# Mutating an antibody Fv against a bacterial monooxygenase

The target is an antibiotic biosynthesis monooxygenase from Pseudonocardia: MNEIGAVLRIARFEVPDAAVDEFLDGLRVTHDMLGGLPGCGQNLLLEGQPGDGSTPLLTVVEWADDAAFAAARREAQRAQEAAGFSPIRTIARLGVAADAGVYRVRPWR

The starting Fv, with each chain numbered sequentially: VH: EVQLVESGGNLVQPGGSLRLSCEVSGFPLGALSSSWVRQAPGQGLEWLSIIRARGKTKYAESVKDRFTISRPDSKNTLYLQMNSLRAEDTGTYFCARSDFWNLDAMDVWGQGTTVTVSS VL: DIQMTQSPSSLSASVGDRVTITCQASQDIGSFLNWYQQKPGKAPKLLIYGADLLQTGVSSKFSGSGSGTHFTLTISSLQPEDIATYYCQQNYIGTYSFGGGTKVEIK

In silico complex, binder last:
């Protein structure tokens, strides 16, 4: 259950079928690390219906508040630099299209 | 190496139209979101429009309904169609690549193309 | 739209000075603030994203801080190559507004 004050980062990827296994391996490493950070709630990988040679993937990561989200971004940057990993070069190399946004819970009422 | 090169800036009369191009090399344009930003002479930066990797577009209120951003799949080129041009549209127009990891921070820019709207 | 107010609009400092530039948002934008440098006649260059994260390849003499509505960019030791106009930009909500800029010069 998502609480008011929570911050959700949602990323959408269109992944060529041939690249799905390699792309998922990279997501798994990153999202395992994120799931261990303070304030991480939901940490979901969603798969949409494949078509025309690609598979849509969605990641949903919940953070307790803005401070937890900001700390997670700093830790993710540090880990990427230590590993020599570039998300942008990876999506370009694998032919992935990527987009992301940040959401806050909007009460129905 | 990633490069963005704008072209199509020109002198145009008020009420006229102009189409700007941004040719992209070193990465597939459709992999990330892309934006147009302008700068009037001696003034600051003004964000104009974004097209997301999935093709969804958004515009600043100042250019909504007059400007159209597009990215035909076959050309690795970003376009800005500008209609009903006004004197206040005068400036240098930049294209920029948005970084999905940092939620549309513009990490690579072109050098700009100059549009002058004058009688 | 979110209004971004930068101060000062211009400043002049000596070589080696520590320089601080501020940016105020009209509403809470979390940490979704970027800093850009634009040298005369050139395109802008991303320095800082997410309020305090240094872009790859950018000197560590630049640092950012803040969250919510108040943000700062610091240049730890001003040098002639830092003569530029600096812009903050919010990327929290879809209009992605820029501040008015801060022109930095050497005395």
């Amino acid at each position: 259950m998502n609480e008011i004050g929570a911050v959700l980062r949602i990323a959408r990827f269109e992944v060529p079928d041939a690249a799905v296994d390699e792309f998922l391996d990279g997501l798994r490493v990153t999202h395992d690390m994120l799931g261990g950070l303070p304030g991480c709630g939901q940490n979901l990988l969603l798969e949409g219906q494949p078509g025309d040679g690609s598979t849509p993937l969605l990641t949903v990561v919940e953070w307790a508040d803005d401070a937890a989200f900001a700390a997670a971004r700093r830790e993710a940057q540090r880990a990427q630099e230590a590993a020599g990993f570039s998300p942008i070069r990876t999506i370009a190399r694998l032919g992935v299209a990527a987009d992301a946004g940040v959401y806050r819970v909007r009460p129905w009422r | 190496e990633v490069q963005l090169v704008e072209s199509g800036g020109n002198l145009v009369q008020p009420g006229g139209s102009l189409r700007l191009s941004c040719e992209v090399s070193g990465f597939p344009l459709g992999a990330l979101s892309s934006s147009w930003v302008r700068q009037a002479p001696g003034q600051g930066l003004e964000w104009l429009s974004i097209i997301r990797a999935r093709g969804k577009t958004k515009y600043a209120e100042s250019v909504k309904d007059r400007f159209t951003i597009s990215r035909p799949d076959s050309k690795n080129t970003l376009y800005l169609q500008m209609n009903s041009l006004r004197a206040e549209d005068t400036g240098t127009y930049f294209c920029a690549r948005s970084d999905f990891w940092n939620l549309d921070a513009m990490d690579v820019w072109g050098q700009g193309t100059t549009v002058t709207v004058s009688s | 739209d979110i209004q971004m107010t930068q101060s000062p609009s211009s400043l002049s400092a000596s070589v080696g000075d520590r320089v601080t530039i501020t940016c105020q948002a009209s509403q809470d934008i979390g940490s979704f603030l970027n800093w850009y440098q634009q040298k005369p006649g050139k395109a802008p260059k991303l320095l800082i994203y997410g309020a305090d994260l240094l872009q790859t390849g950018v000197s560590s003499k630049f640092s950012g801080s803040g969250s919510g509505t108040h943000f700062t960019l610091t240049i730890s030791s001003l040098q002639p190559e830092d003569i530029a106009t600096y812009y903050c930009q919010q990327n929290y909500i879809g209009t992605y507004s820029f501040g008015g800029g801060t022109k930095v010069e050497i005395k």

Every structure and outcome here is computed, so each verdict reflects a prediction and not a measurement at the bench.

## 1. VH D99E

VH Asp99, in CDR-H3, rests against the target's helical Ile88. Lengthening it to glutamate gives a poorer predicted binder, and the starting design remains the parent.

Glu99 still meets Ile88, so the contacts do not explain the loss.

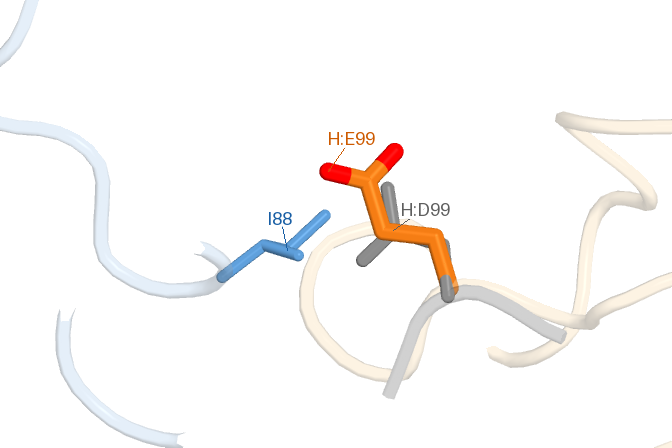
VH D99E beside target Ile88, with the old side chain in gray, the new one in orange and target residues in blue. Dashes in these pictures mark polar contacts in a single prediction; the description keeps to bonds found in a majority of the models.

## 2. VH S33K

VH Ser33, in CDR-H1, only grazes the target's Asp99. With lysine here, the variant comes out far behind in the prediction.

The complex can no longer be modelled with confidence. A positive charge near an aspartate looks attractive on paper, but there may be too little room for so long a side chain.

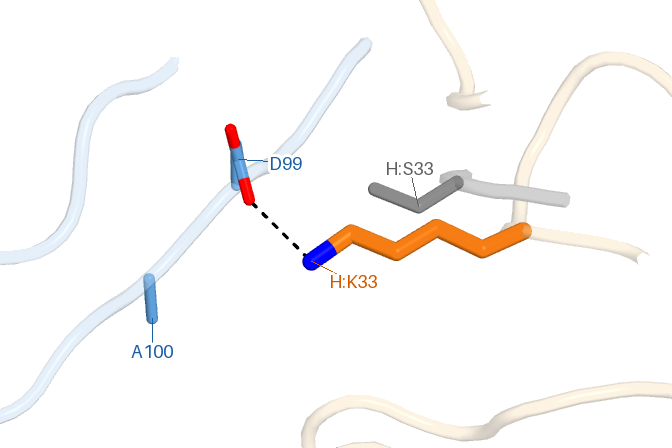
VH S33K with target Asp99 and Ala100.

## 3. VH F100L

VH Phe100, in CDR-H3, nestles among the target's Phe13, Pro87, Ile91 and Ala98, while its backbone hydrogen-bonds to Arg9. Swapping it for leucine is predicted to diminish binding sharply.

No reliable pose emerges. Leucine is hydrophobic too, but it probably cannot replace a broad, flat ring that bridges the target's strands and a neighboring helix.

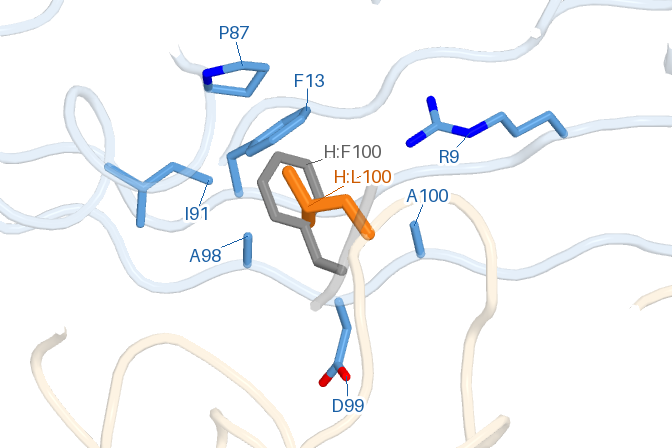
VH F100L among target Arg9, Phe13, Pro87, Ile91 and Ala98.

## 4. VL L53H

VL Leu53, in CDR-L2, lies along a target helix, against Arg73, Arg74 and Gln77. Histidine in its place brings a large predicted loss.

The docking becomes uncertain. These target residues have polar tips but greasy stems, which likely suit leucine better than a rigid, polar ring.

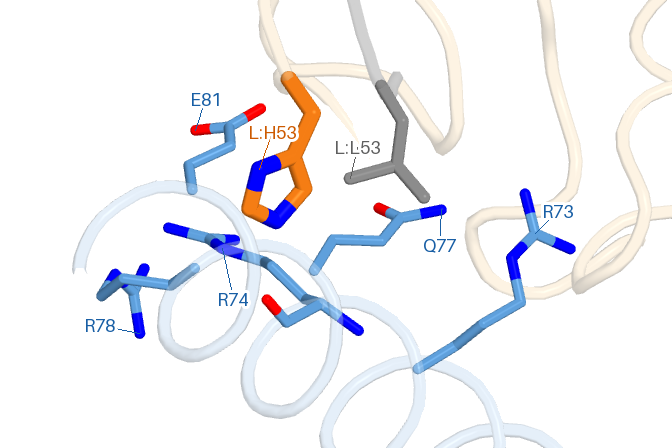
VL L53H near target Arg73, Arg74 and Gln77.

## 5. VH P28F, G30Y, R52K and A53E

In CDR-H1, Pro28 touches the target's Ala92 and Gly30 skims its Ala97. In CDR-H2, Arg52 forms a salt bridge with target Asp99, and Ala53 sits against target Ala97. Changing all four makes a much poorer predicted binder.

Without a trustworthy pose, no single mutation can be blamed. The new rings could crowd CDR-H1, and Glu53 could put a negative charge close to the target's Asp99.

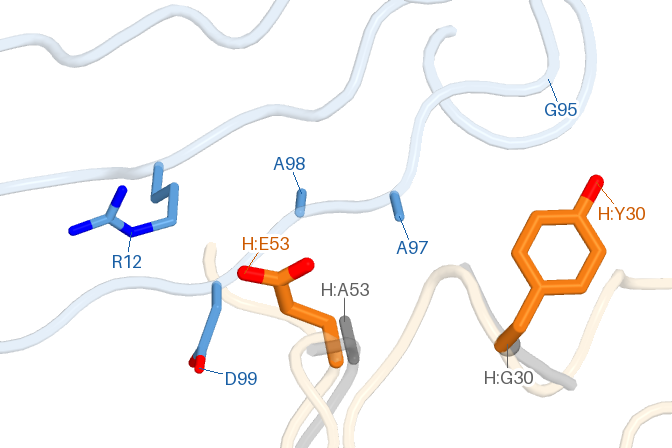
VH A53E and G30Y, laid onto the parent's pose, near target Arg12, Gly95, Ala97, Ala98 and Asp99.

## 6. VH F100P

Proline now replaces VH Phe100, the ring that contacts target Phe13, Pro87, Ile91 and Ala98. The variant falls behind the parent in the prediction.

Pro100 keeps the backbone hydrogen bond to Arg9 and touches target Ala100, but gives up the ring's packing. VH Trp101 leaves target Gln80 for Ile88 and Ile91, perhaps partly filling the gap. That might explain why proline does less predicted harm than leucine.

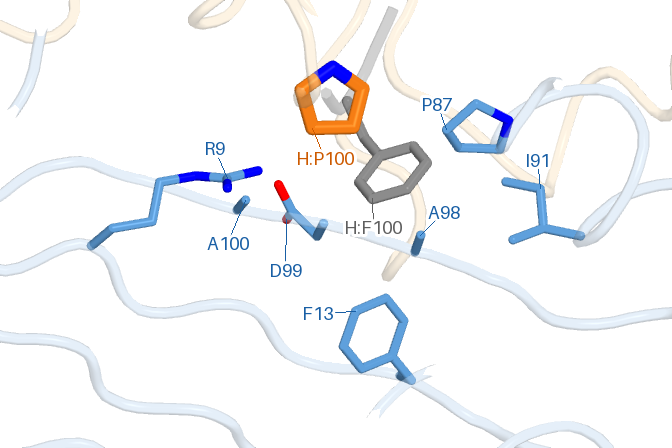
VH F100P with target Arg9, Phe13, Pro87, Ile91, Ala98 and Ala100.

## 7. VL Y49N

VL Tyr49, a framework residue just before CDR-L2, makes only glancing contact with target Gln77. Asparagine here is predicted to boost binding greatly, and this variant becomes the parent.

Asn49 hydrogen-bonds to target Arg73. Elsewhere, VH Trp101 settles against target Arg9 and VL Thr56 gains a hydrogen bond to target Glu81, though VL Tyr92 stops packing against Arg104. A short amide seems to suit this polar helix face, accepting a bond from arginine where the bulky tyrosine offered little.

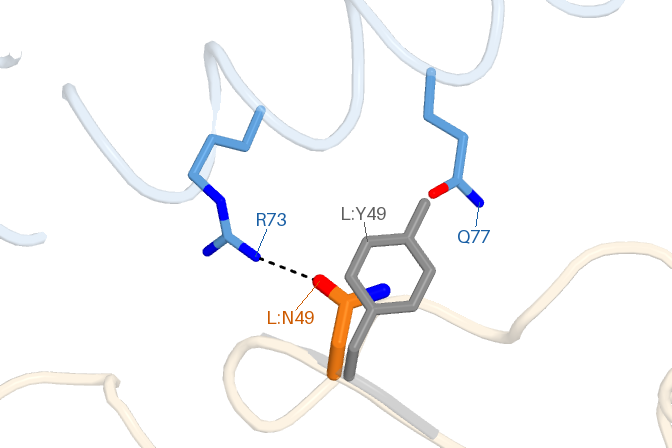
VL Y49N beside target Arg73 and Gln77.

## 8. VH A53P, F100P and N102L with VL N49Y

VH Ala53 now brushes target Ala98 and Asp99, VH Phe100 occupies its hydrophobic patch, and VH Asn102 lightly touches target Arg73. VL Asn49, which reverts to tyrosine here, hydrogen-bonds to that same arginine. Together the mutations produce a large predicted loss.

Pro53 meets target Asp99, Pro100 retains only its backbone bond to Arg9, and Leu102 finds no lasting partner. Tyr49 bonds to Gln77 instead of Arg73. Proline at 100 and tyrosine at 49 have each been the poorer choice in single comparisons, so they are plausible causes, although their shares cannot be separated.

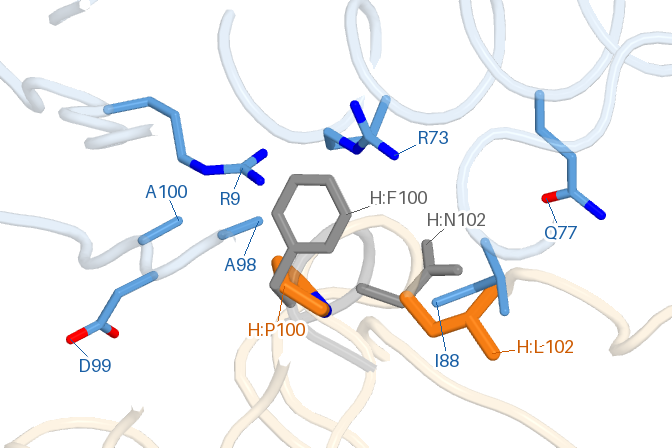
VH F100P and N102L with target Arg9, Arg73, Gln77, Ile88 and Ala98.

## 9. VH A31L

VH Ala31, in CDR-H1, holds the target's Ala98 through a backbone-to-backbone hydrogen bond. The leucine variant comes out ahead in the prediction and is carried forward as the parent.

Leu31 keeps that bond and adds side-chain contacts with target Ile91, Gly95, Val96 and Ala97. It appears to fill a nonpolar nook between helix and strand that alanine is too small to reach. The gain comes even though VH Pro28 loses target Ala92 and VL Thr56 loses target Glu81.

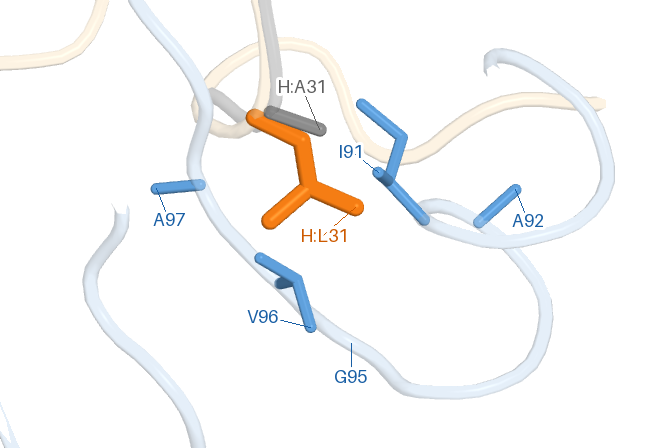
VH A31L among target Ile91, Ala92, Gly95, Val96 and Ala97.

## 10. VH A53L and R97M with VL G30Y and N49T

Three of these positions sit at the fringe of contact: VH Ala53 by target Ala98 and Asp99, VH Arg97 by Ile88, and VL Gly30 by Asp66 and Arg104. VL Asn49 has its hydrogen bond to Arg73. The combination is a poorer predicted binder.

Leu53 covers target Ala97 through Asp99, and Tyr30 leans on Asp66 and Arg104. However, Met97 makes no stable contact, Thr49 hardly reaches Arg73, and VH Leu32 and Phe100 both lose Ile88. The added packing may not repay these losses, but no mutation is isolated.

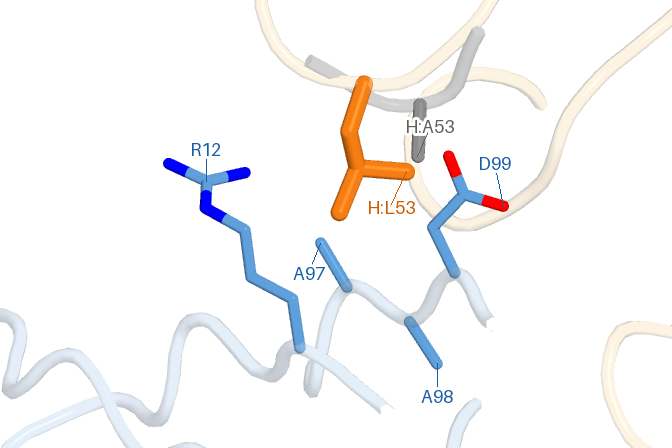
VH A53L near target Arg12, Ala97, Ala98 and Asp99.

## 11. VL S31T

VL Ser31, in CDR-L1, just reaches the target's Ala70. Threonine leaves predicted binding about level, so the parent stays.

Thr31 has no consistent contact with the target. At the rim of the interface, an extra methyl group probably matters little.

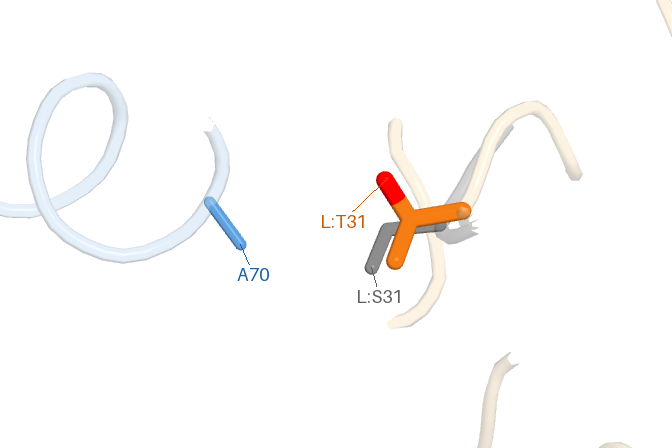
VL S31T near target Ala70.

## 12. VH D104N

VH Asp104, in CDR-H3, sits close to the like-charged target Asp99. Neutralizing it to asparagine is essentially a draw in the prediction, and the change is not kept.

Asn104 removes the like-charge pairing and hydrogen-bonds to the backbone of target Ala100. Meanwhile VL Tyr92 lets go of target Arg104, which pairs with VL Asp28 instead. The gains and losses may simply cancel.

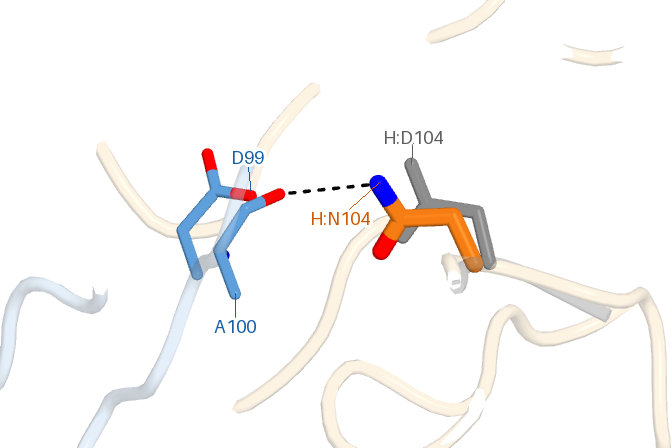
VH D104N with target Asp99 and Ala100.

## 13. VH L31F

VH Leu31 fills the nook formed by target Ile91, Gly95, Val96 and Ala97. Enlarging it to phenylalanine puts the variant far behind in the prediction.

Phe31 preserves the backbone bond to Ala98 and most of the packing, but trades Ile91 for Ala92. That is a modest change for so large a loss. Given that leucine also beats alanine, the nook likely rewards a particular size and shape more than sheer bulk.

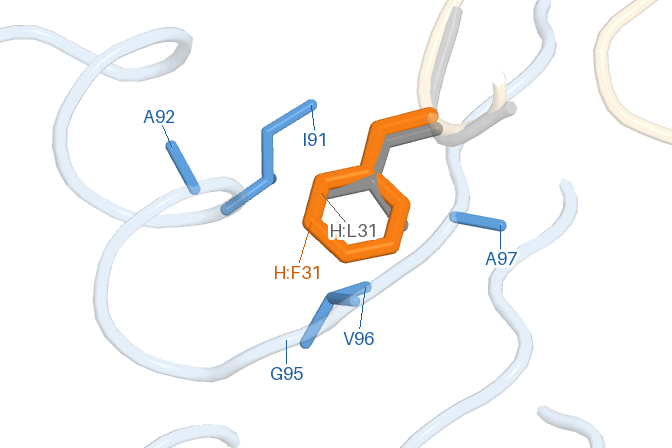
VH L31F among target Ile91, Ala92, Gly95, Val96 and Ala97.

## 14. VH A53P and D104N with VL S31T and F32E

VH Ala53 skims target Ala98 and Asp99, and VH Asp104 lies near that same aspartate. In CDR-L1, Ser31 grazes target Ala70, while Phe32 contacts Phe69 and Val102. This set is a predicted gain and becomes the new parent.

Pro53 rests on target Asp99, Asn104 removes the like charge, and Thr31 stays peripheral. Glu32 keeps Val102 but not Phe69. In CDR-H3, Trp101 takes over the backbone bond to Arg9 from Phe100, and Leu103 gains target Ala100.

D104N and S31T each made little difference alone, which points toward A53P, F32E or the combination. Proline may steady CDR-H2, and glutamate may suit a surface bearing Arg73 and Arg104, but neither idea is tested separately.

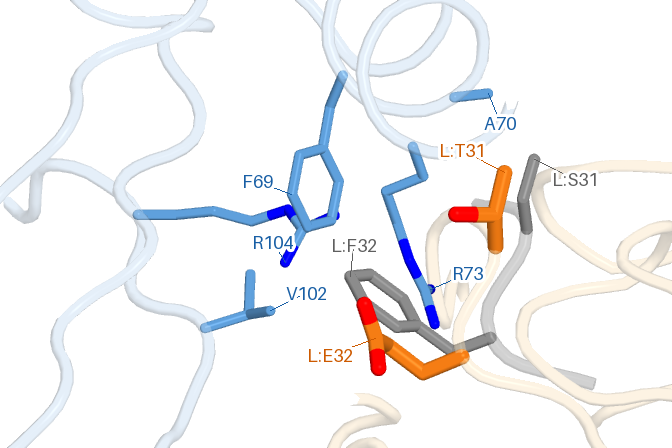
VL F32E and S31T with target Phe69, Ala70, Arg73, Val102 and Arg104.

## 15. VL T95V

VL Thr95, in CDR-L3, has no regular contact with the target. With valine, predicted binding hardly moves, and the parent is retained.

Val95 also stays clear of the target, which probably explains the tie. Elsewhere VL Glu32 gains a salt bridge to target Arg73, while VL Leu53 loses Gln77.

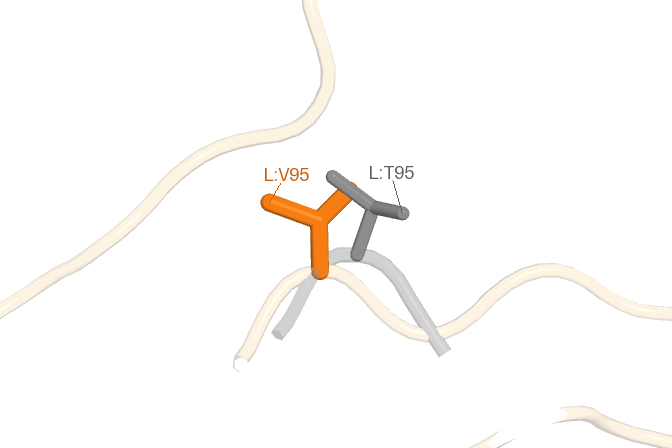
VL T95V, with no target residue close enough to be drawn.

## 16. VH L31I, R97G and F100M with VL D52E

VH Leu31 and Phe100 both press against the target's hydrophobic patch around Ile91, and VH Arg97 brushes Ile88. VL Asp52 forms a salt bridge with target Arg74. The four mutations are predicted to diminish binding substantially.

Glu52 preserves the salt bridge, while Gly97 makes no lasting contact. Ile31 loses the backbone bond to Ala98 and the contacts from Gly95 to Ala97. Met100 reaches Phe13 but not Pro87, Ile88 or Ile91, and VH Leu32 also loses both isoleucines. A loosened hydrophobic center is the likely problem, though it cannot be pinned on one mutation.

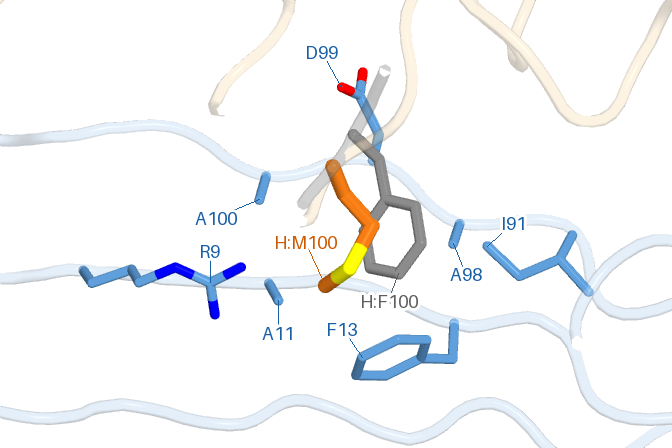
VH F100M with target Arg9, Phe13, Ile91, Ala98, Asp99 and Ala100.

## 17. VH L31I, S33D and F100L with VL L53I

VH Leu31 and Phe100 again start out against the patch around target Ile91, with VH Ser33 just touching target Asp99. VL Leu53 lies along Arg73, Arg74 and Gln77. The result is a much poorer predicted binder.

Ile31 again lacks the bond to Ala98, and Leu100 makes only a backbone bond to Arg9. Asp33 brings a like charge near target Asp99, and Ile53 loses Gln77. F100L was already very costly alone in an earlier parent, and the other changes may add to the damage.

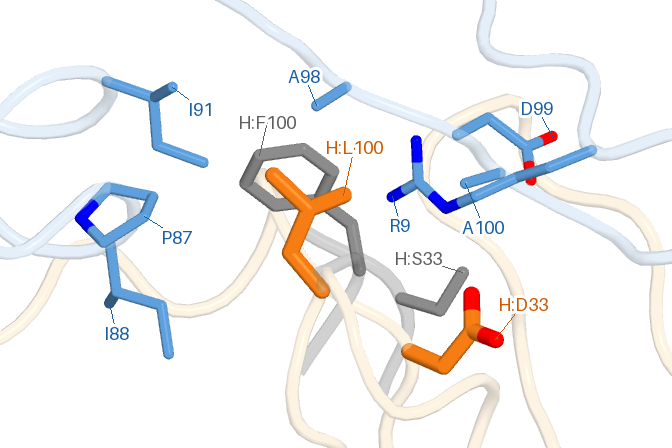
VH F100L and S33D with target Arg9, Pro87, Ile88, Ile91, Ala98 and Asp99.

## The final design

Variant 14 is the best overall, with a confidently modelled interface and far better predicted binding than the start. It carries VH A31L, A53P and D104N, and VL S31T, F32E and Y49N.

Its sequence is: VH: EVQLVESGGNLVQPGGSLRLSCEVSGFPLGLLSSSWVRQAPGQGLEWLSIIRPRGKTKYAESVKDRFTISRPDSKNTLYLQMNSLRAEDTGTYFCARSDFWNLNAMDVWGQGTTVTVSS VL: DIQMTQSPSSLSASVGDRVTITCQASQDIGTELNWYQQKPGKAPKLLINGADLLQTGVSSKFSGSGSGTHFTLTISSLQPEDIATYYCQQNYIGTYSFGGGTKVEIK

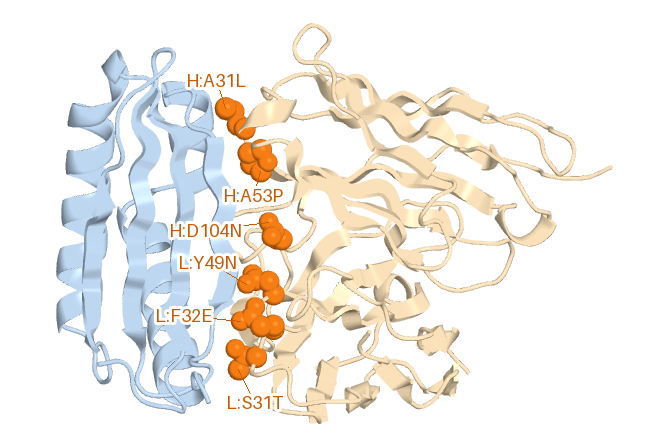
The whole final complex, with the target in pale blue, the binder in pale orange and side chains that differ from the start as orange spheres.

## What this target wants from a binder

The predictions favor a closely fitted hydrophobic center. VH 100 does best as phenylalanine, spanning target Phe13, Pro87, Ile88, Ile91 and Ala98. VH 31 does best as leucine, filling the nook beside Ile91 while keeping its backbone bond to Ala98. In the final model, VH Leu32, Trp101 and Leu103 extend this packing, though none was varied.

Along the target's arginine-bearing helix, the predictions favor a short amide at VL 49 to bond with Arg73, and leucine at VL 53 to lie across the side-chain stems. Salt bridges from VL Asp52 to target Arg74 and from VH Arg52 to target Asp99 persist, although their value is not isolated. VH Pro53 and VL Glu32 are supported only as part of a combination, and conservative changes at VL 31 and 95 matter little.

The predictions argue against leucine or proline at VH 100, phenylalanine at VH 31, glutamate at VH 99, histidine at VL 53 and tyrosine at VL 49. VH 33 is best left as serine, since lysine fares badly and aspartate appears only in a losing set. Isoleucine at VH 31 and methionine at VH 100 are suspect on similar combined evidence. On this target, a side chain's fit seems to count for more than simply adding bulk or an opposite charge.